# Designing a nanobody against a DUF7683 domain-containing protein

The target is a DUF7683 domain-containing protein from Weeksellaceae, possibly one domain of it: MNTSKTIEVYKRDEENPNKTYNLEFIKDYDISNISIKELKSIIIPIDDDVNLFLMYTLNVFQLTKIQELSNVFFDIDDNKYIYMFSQYST

The starting nanobody, numbered sequentially along its chain, is: DVQLQESGGGLVQAGGSLRLSCAASGSTSGINAMGWWRQAPGKEREFVARIWRDGIIALADSVKGRFTISIDSAENTLALQMNRLKPEDTAVYYCFAKSYGDYWGQGTQVTVSS

Every structure and binding outcome here is a computed prediction, with no affinity measurement behind it.

## 1. p.Leu59Met

What happens when methionine replaces Leu59 in the binder's CDR2? Predicted binding is reduced, and the starting design remains the running best. Either residue forms backbone hydrogen bonds with target Leu23 and Phe25, as neighboring strands do in a sheet. Elsewhere, binder Asn32 gains contact with target Met55, while binder Lys64 loses its packing and salt bridge with target Glu24. That loss may contribute, though the contacts do not settle the cause.

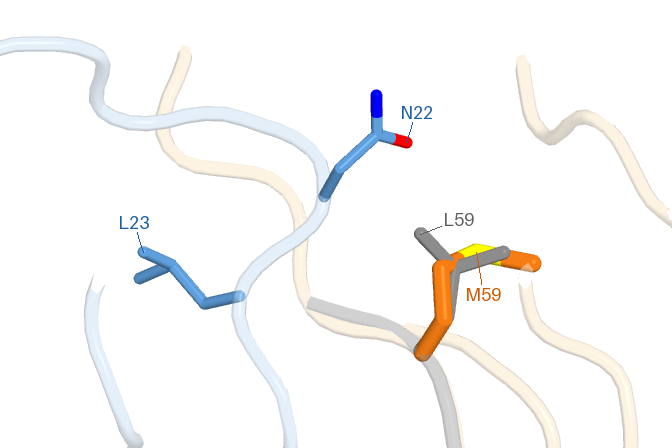
The p.Leu59Met mutation, with the old side chain in gray, the new one in orange and target Asn22 and Leu23 in blue. Only one of the repeated predictions is pictured each time, with dashes for its possible hydrogen bonds; the text counts only contacts that most of the models share.

## 2. p.Ile56Met

How does methionine fare at position 56 of CDR2? The predicted effect is positive, and p.Ile56Met is carried forward in a new running best. Isoleucine rests against target Thr20, Leu23 and Met84; methionine keeps Thr20 and Met84 but leaves Leu23. An unbranched, flexible chain may settle more comfortably here, although the contacts alone do not explain the gain.

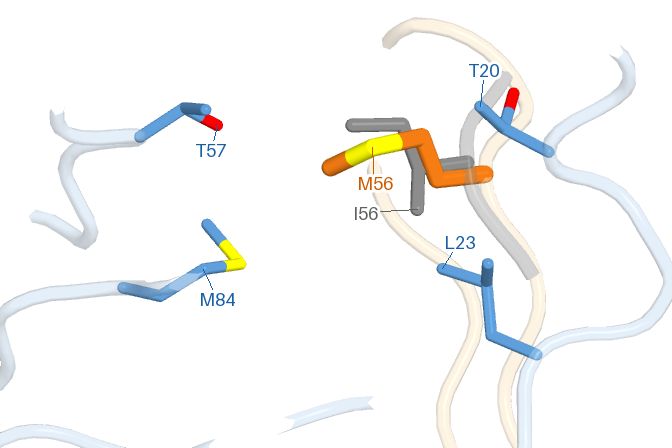
The p.Ile56Met mutation with target Thr20, Leu23, Thr57 and Met84.

## 3. p.Ile57Ala

What if the next CDR2 residue, Ile57, shrinks to alanine? The mutation is predicted to be tolerated, with no clear gain, so the running best stands. Alanine preserves the backbone hydrogen bonds to target Thr20 and Leu23 and still touches Tyr21, while binder Lys64 picks up contact with target Asn22. This position seems to work mainly through its backbone.

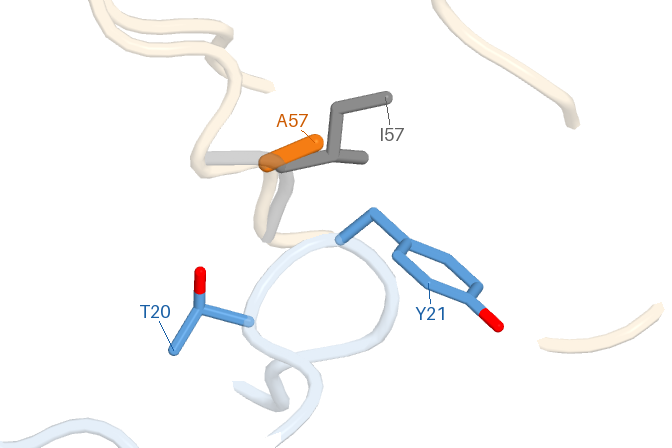
The p.Ile57Ala mutation beside target Thr20 and Tyr21.

## 4. p.Asp102Gly

What follows from removing the side chain of Asp102 in CDR3? The mutation is predicted to destabilize the complex severely and is dropped. Aspartate lies against target Tyr88 and hydrogen-bonds to both the backbone and side chain of Ser89. The glycine variant yields no reliable binding arrangement. Lost hydrogen bonds are a plausible cause, perhaps compounded by a looser loop.

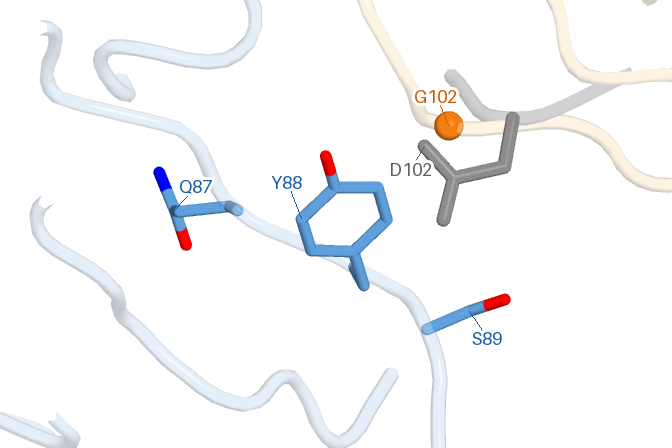
The p.Asp102Gly mutation near target Gln87, Tyr88 and Ser89.

## 5. p.Asp102Lys

And if the charge at binder position 102 is reversed? This variant is far inferior to the running best by the score, and the complex cannot be modelled with confidence. Lysine's amino group donates hydrogen bonds, whereas aspartate's carboxylate accepts them, so lysine probably cannot reproduce the links to target Ser89.

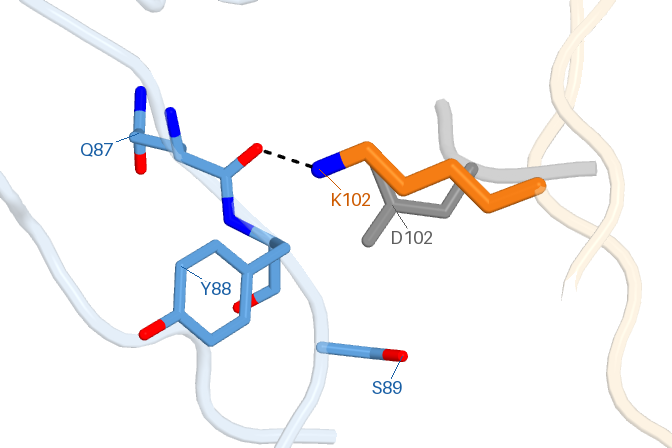
The p.Asp102Lys mutation with target Gln87, Tyr88 and Ser89.

## 6. p.Trp52Met

What does exchanging CDR2's Trp52 for methionine do? Predicted binding is reduced, so tryptophan stays. Its broad ring system spans target Tyr10, Met55 and Met84, while methionine reaches only the two methionines. Binder Arg50 also loses its hydrogen bond to target Tyr88. New contacts from binder Ala33, Phe47 and Lys64, to target Met55, Tyr10 and Asn22 respectively, apparently cannot make up for the missing ring.

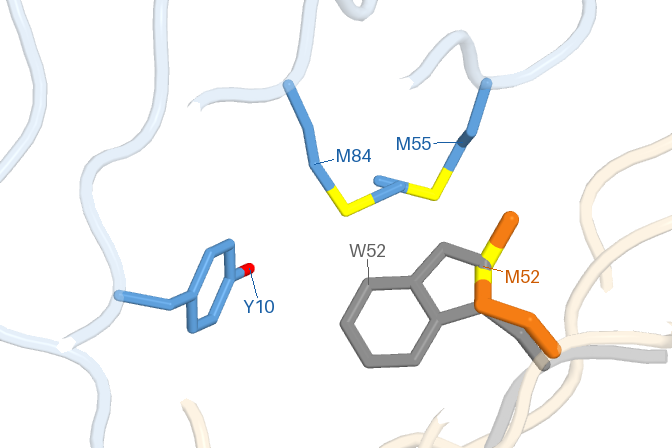
The p.Trp52Met mutation among target Tyr10, Met55 and Met84.

## 7. p.Trp52Leu

How does leucine do at the same binder position? The predicted effect is strongly negative, and the running best is kept. No dependable placement of the binder emerges. Leucine is hydrophobic, but it is shorter and less adaptable than methionine and probably cannot cover the surface from target Tyr10 to Met55 and Met84. Shape and reach seem to matter as well as greasiness.

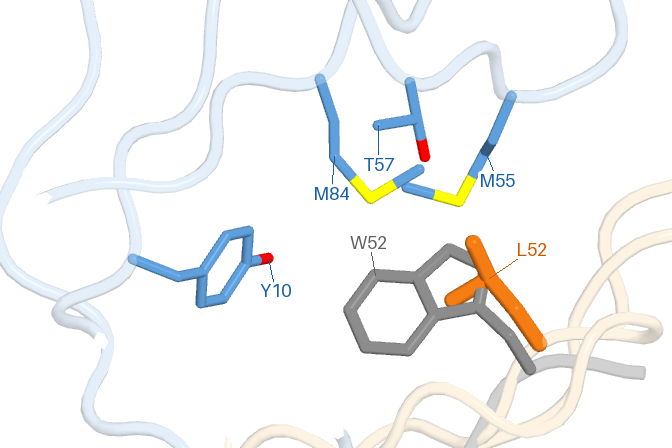
The p.Trp52Leu mutation with target Tyr10, Met55, Thr57 and Met84.

## 8. p.Asp102Tyr

What comes of putting an aromatic ring at binder position 102? The mutation is predicted to be highly damaging and is set aside. Tyrosine could in principle stack against target Tyr88, but no convincing complex is obtained. A bulky, neutral ring is presumably a poor substitute for the compact carboxylate that engages target Ser89.

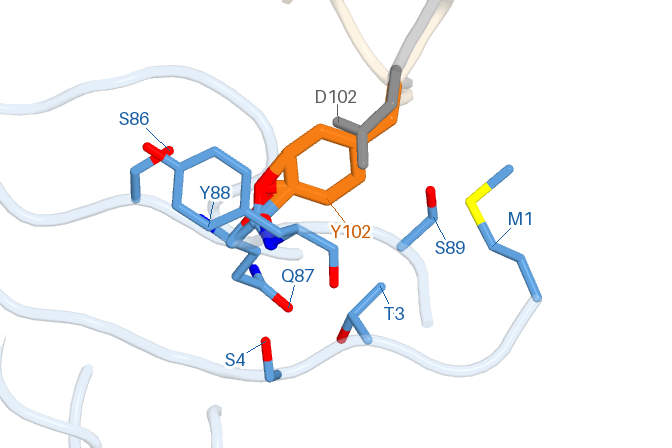
The p.Asp102Tyr mutation with target residues including Ser86, Gln87, Tyr88 and Ser89.

## 9. p.Ser99Gly

What happens when Ser99 in CDR3 becomes glycine? Predicted binding is essentially unchanged, and the mutation is not adopted. Serine only grazes target Phe53 and Leu54, and glycine does the same. Neighboring binder Lys98 gains a hydrogen bond to the backbone of target Phe53, without evident benefit. The serine side chain appears to contribute little.

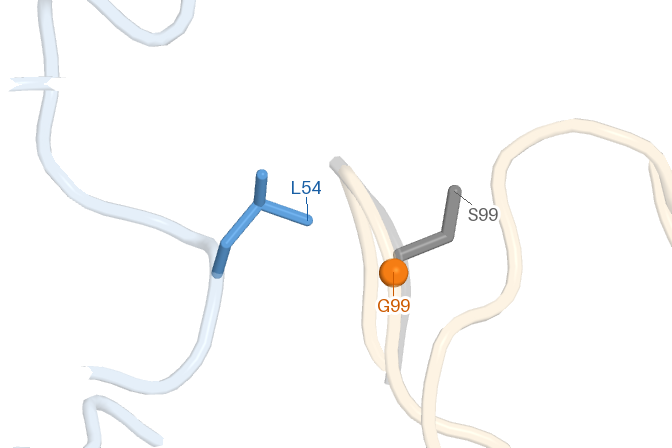
The p.Ser99Gly mutation beside target Leu54.

## 10. p.Trp52Asn

What does a polar amide do in place of binder Trp52? It is predicted to destabilize the complex greatly, leaving the running best in place. Asparagine loses target Tyr10 and only brushes Met55 and Met84. Binder Phe96 also leaves target Tyr88, and binder Tyr100 trades target Leu54 for Asp48, although binder Leu59 gains target Asn22. A small polar group likely leaves the hydrophobic patch poorly covered, with effects reaching into CDR3.

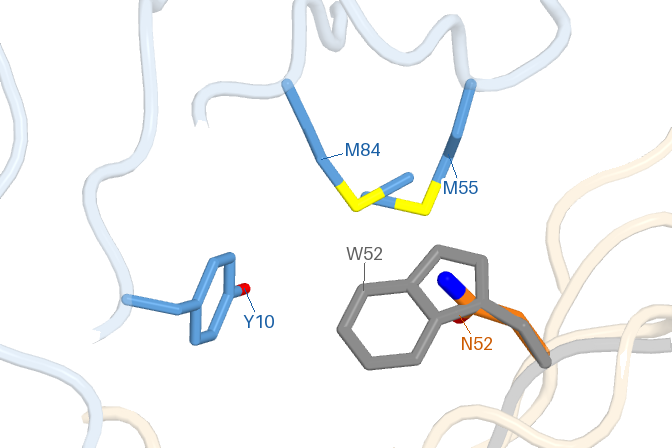
The p.Trp52Asn mutation facing target Tyr10, Met55 and Met84.

## 11. p.Ala58Pro

What is the effect of proline at position 58 in CDR2? Predicted binding is sharply reduced, and alanine is retained. Ala58 nestles against target Tyr10 and Leu23, between binder residues 57 and 59, which both bond to the target's backbone. With proline, the binder finds no well-defined position. Its ring restricts backbone angles and may distort this paired segment.

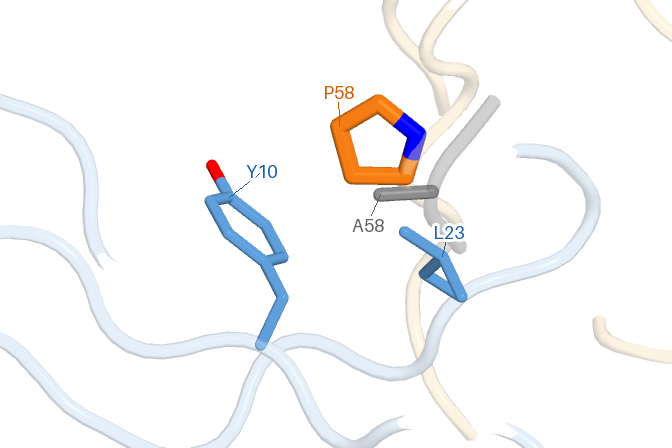
The p.Ala58Pro mutation with target Tyr10 and Leu23.

## 12. p.Asp102Ser

How does a small hydroxyl fare at binder position 102? The variant is far inferior by the score and is discarded. Serine hydrogen-bonds to the backbone of target Gln87 but gives up aspartate's contacts with Tyr88 and Ser89. Binder Lys98 adds a bond to the backbone of target Phe53. These new bonds do not seem to replace what the carboxylate provides.

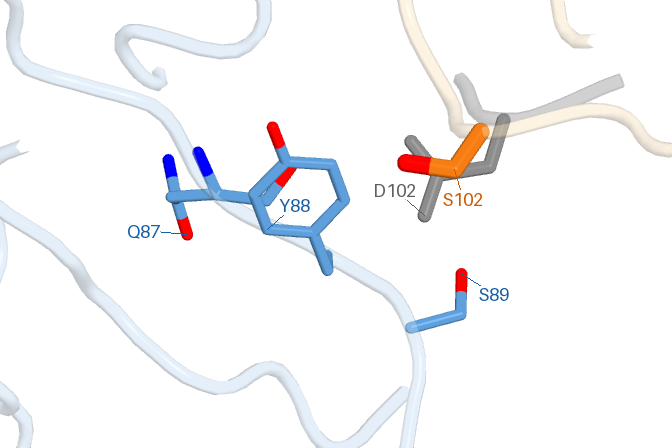
The p.Asp102Ser mutation near target Gln87, Tyr88 and Ser89.

## 13. p.Trp52Ala

What if binder Trp52 is cut back to a methyl group? The mutation is predicted to be very damaging, so it is not kept. Alanine makes no lasting contact with the target. Binder Met56 now touches target Tyr10, binder Ile57 adds a backbone bond to target Asn22, and binder Tyr100 reaches target Asp48. Meanwhile, binder Ala58 and Lys64 lose their packing against target Leu23 and Glu24, respectively. The interface seems to rearrange around a gap it cannot fill.

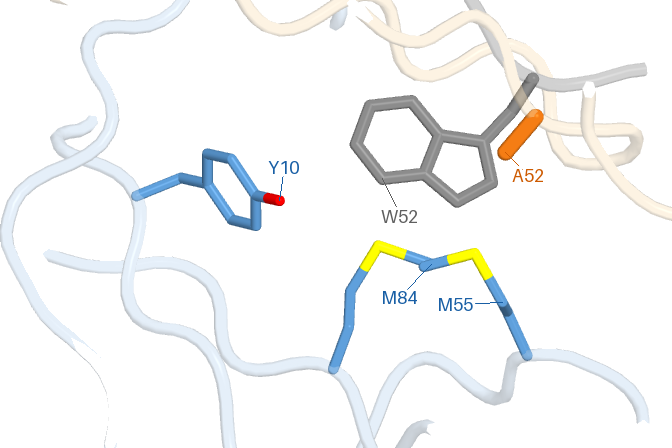
The p.Trp52Ala mutation with target Tyr10, Met55 and Met84.

## 14. p.Ala33Ile

What does enlarging Ala33 in CDR1 to isoleucine bring? The predicted effect is heavily negative, and the running best does not change. Alanine sits at the edge of contact with target Met55, and the isoleucine variant gives no trustworthy model of the complex. The branched side chain may crowd the target or the binder's own loops; a light contact need not mean there is room to spare.

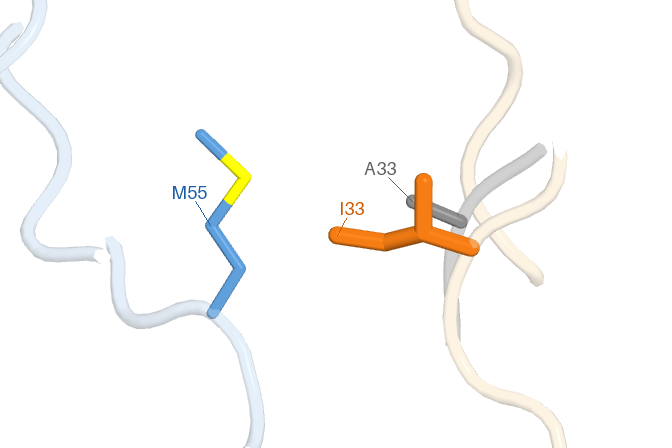
The p.Ala33Ile mutation beside target Met55.

## 15. p.Asn32Gln

What about lengthening its CDR1 neighbor, Asn32, to glutamine? This is predicted to be advantageous, and p.Asn32Gln joins p.Ile56Met in the running best. Asparagine leans on target Leu54 and hydrogen-bonds to the backbone of Met55. Glutamine keeps both interactions and also packs against Met55, so the extra methylene plausibly adds coverage while preserving the amide chemistry. The salt bridge from binder Lys64 to target Glu24 disappears, suggesting that it is dispensable and may not explain trial 1 by itself.

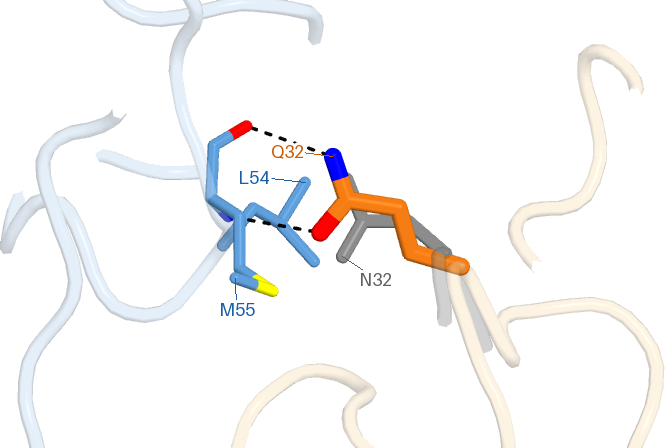
The p.Asn32Gln mutation with target Leu54 and Met55.

## 16. p.Asp102Ser

How does serine at binder position 102 fare now that Gln32 is present? Predicted binding is reduced against the new running best, though by less than in trial 12, and aspartate stays. Serine merely skims target Gln87, Tyr88 and Ser89, losing the hydrogen bonds to Ser89. Binder Lys98 again bonds to the backbone of target Phe53, while binder Arg50 loses contact with target Met55. In both settings, serine appears unable to do the carboxylate's job.

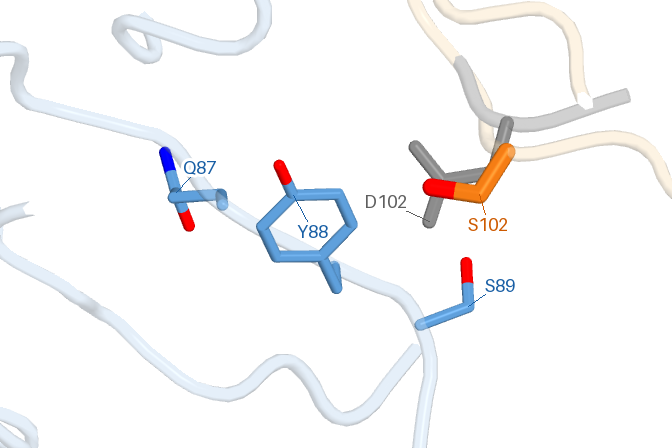
The p.Asp102Ser mutation in the Gln32 design, with target Gln87, Tyr88 and Ser89.

## 17. p.Ile57Pro

What happens with proline at binder position 57? The mutation is predicted to destabilize the complex drastically and is rejected, with no credible bound structure to inspect. Isoleucine touches target Tyr21 and forms backbone hydrogen bonds with Thr20 and Leu23. Proline lacks the backbone NH that such pairing uses, which would explain why it differs so much from alanine here.

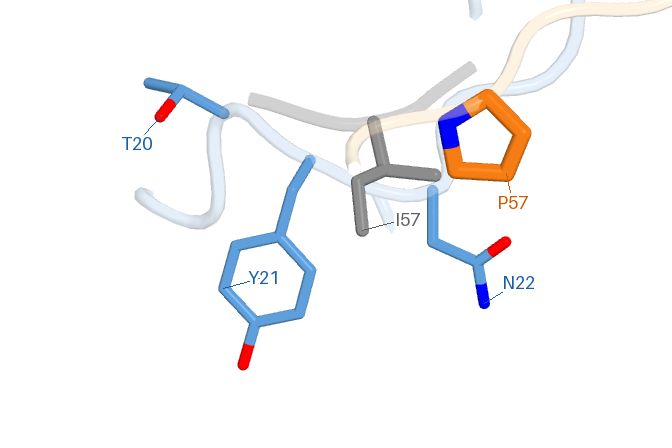
The p.Ile57Pro mutation alongside target Thr20, Tyr21 and Asn22.

## 18. p.Asp102Glu

What does a longer acid do at binder position 102? Predicted binding is about unchanged, so the running best keeps aspartate. Glutamate retains the Tyr88 contact and the hydrogen bonds to Ser89 on the target, and packs against Ser89 too. Binder Lys98 gains contacts with target Phe53 and Tyr88, and binder Tyr100 with Phe53, while binder Arg50 leaves target Met55. As the only replacement tried here that holds level, glutamate points to the carboxylate as the key feature.

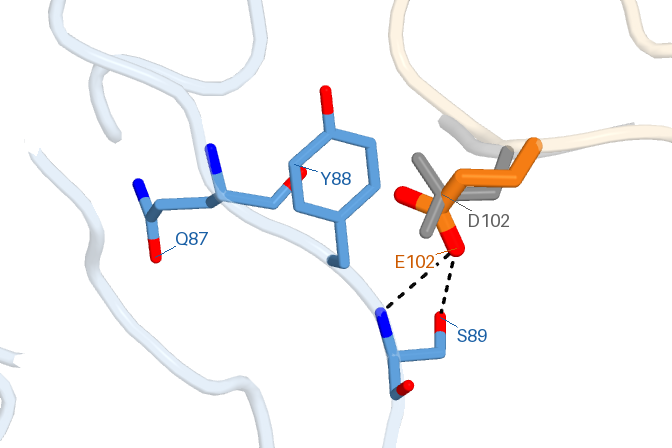
The p.Asp102Glu mutation with target Gln87, Tyr88 and Ser89.

## 19. p.Ile57Leu

How does leucine compare with isoleucine at binder position 57? It is predicted to be tolerated, with no clear advantage, and is not carried forward. The backbone bonds to target Thr20 and Leu23 persist, as does the contact with Tyr21. Taken with alanine and proline, this suggests that an intact backbone matters more here than side-chain shape.

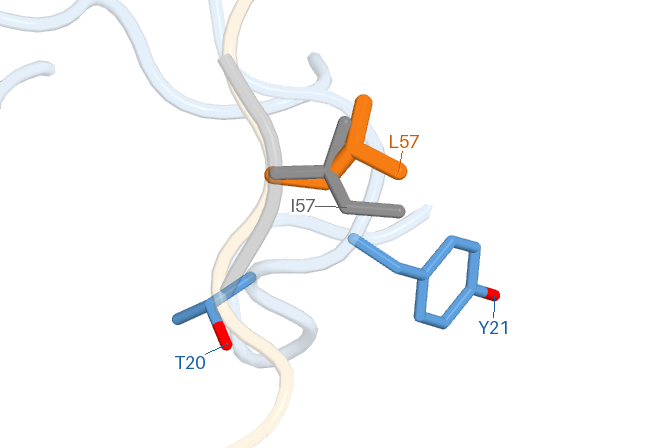
The p.Ile57Leu mutation beside target Thr20 and Tyr21.

## What does this target want from a binder?

The best design overall carries p.Asn32Gln and p.Ile56Met. It is far superior to the starting nanobody by the score, and its predicted interface is moderately confident.

Its sequence is: DVQLQESGGGLVQAGGSLRLSCAASGSTSGIQAMGWWRQAPGKEREFVARIWRDGMIALADSVKGRFTISIDSAENTLALQMNRLKPEDTAVYYCFAKSYGDYWGQGTQVTVSS

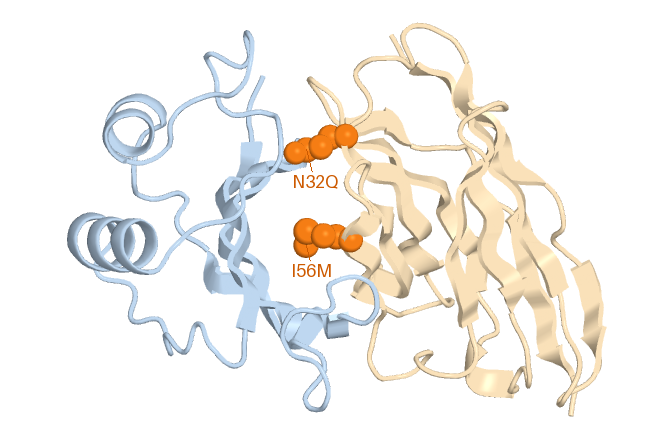
The whole final complex, with the target in pale blue, the binder in pale orange and the mutated side chains as orange spheres.

The predictions favor a large aromatic side chain at binder position 52, where tryptophan covers target Tyr10, Met55 and Met84 and every smaller residue tried does worse. They also favor a carboxylate at 102, either aspartate or glutamate, facing target Tyr88 and Ser89. Glycine, serine, lysine and tyrosine are all unfavorable there.

Binder residues 57 to 59 appear to need a backbone free to pair with the target between Thr20 and Phe25, so proline is best avoided at 57 and 58. Position 57 accepts alanine, leucine or isoleucine, while 59 prefers leucine to methionine. Nearby, methionine is favored over isoleucine at 56, against target Thr20.

In CDR1, the predictions favor glutamine at 32, reaching target Leu54 and Met55, and small alanine over bulky isoleucine at 33. In CDR3, position 99 takes serine or glycine.

Other modelled contacts are never tested by direct mutation. Binder Arg50 forms a salt bridge with target Glu8 and hydrogen bonds with Tyr10 and Tyr88, while binder Phe47, Phe96, Lys98 and Tyr100 add packing. Binder Asp61 sits close to the like-charged target Glu24, and whether changing it would help remains open.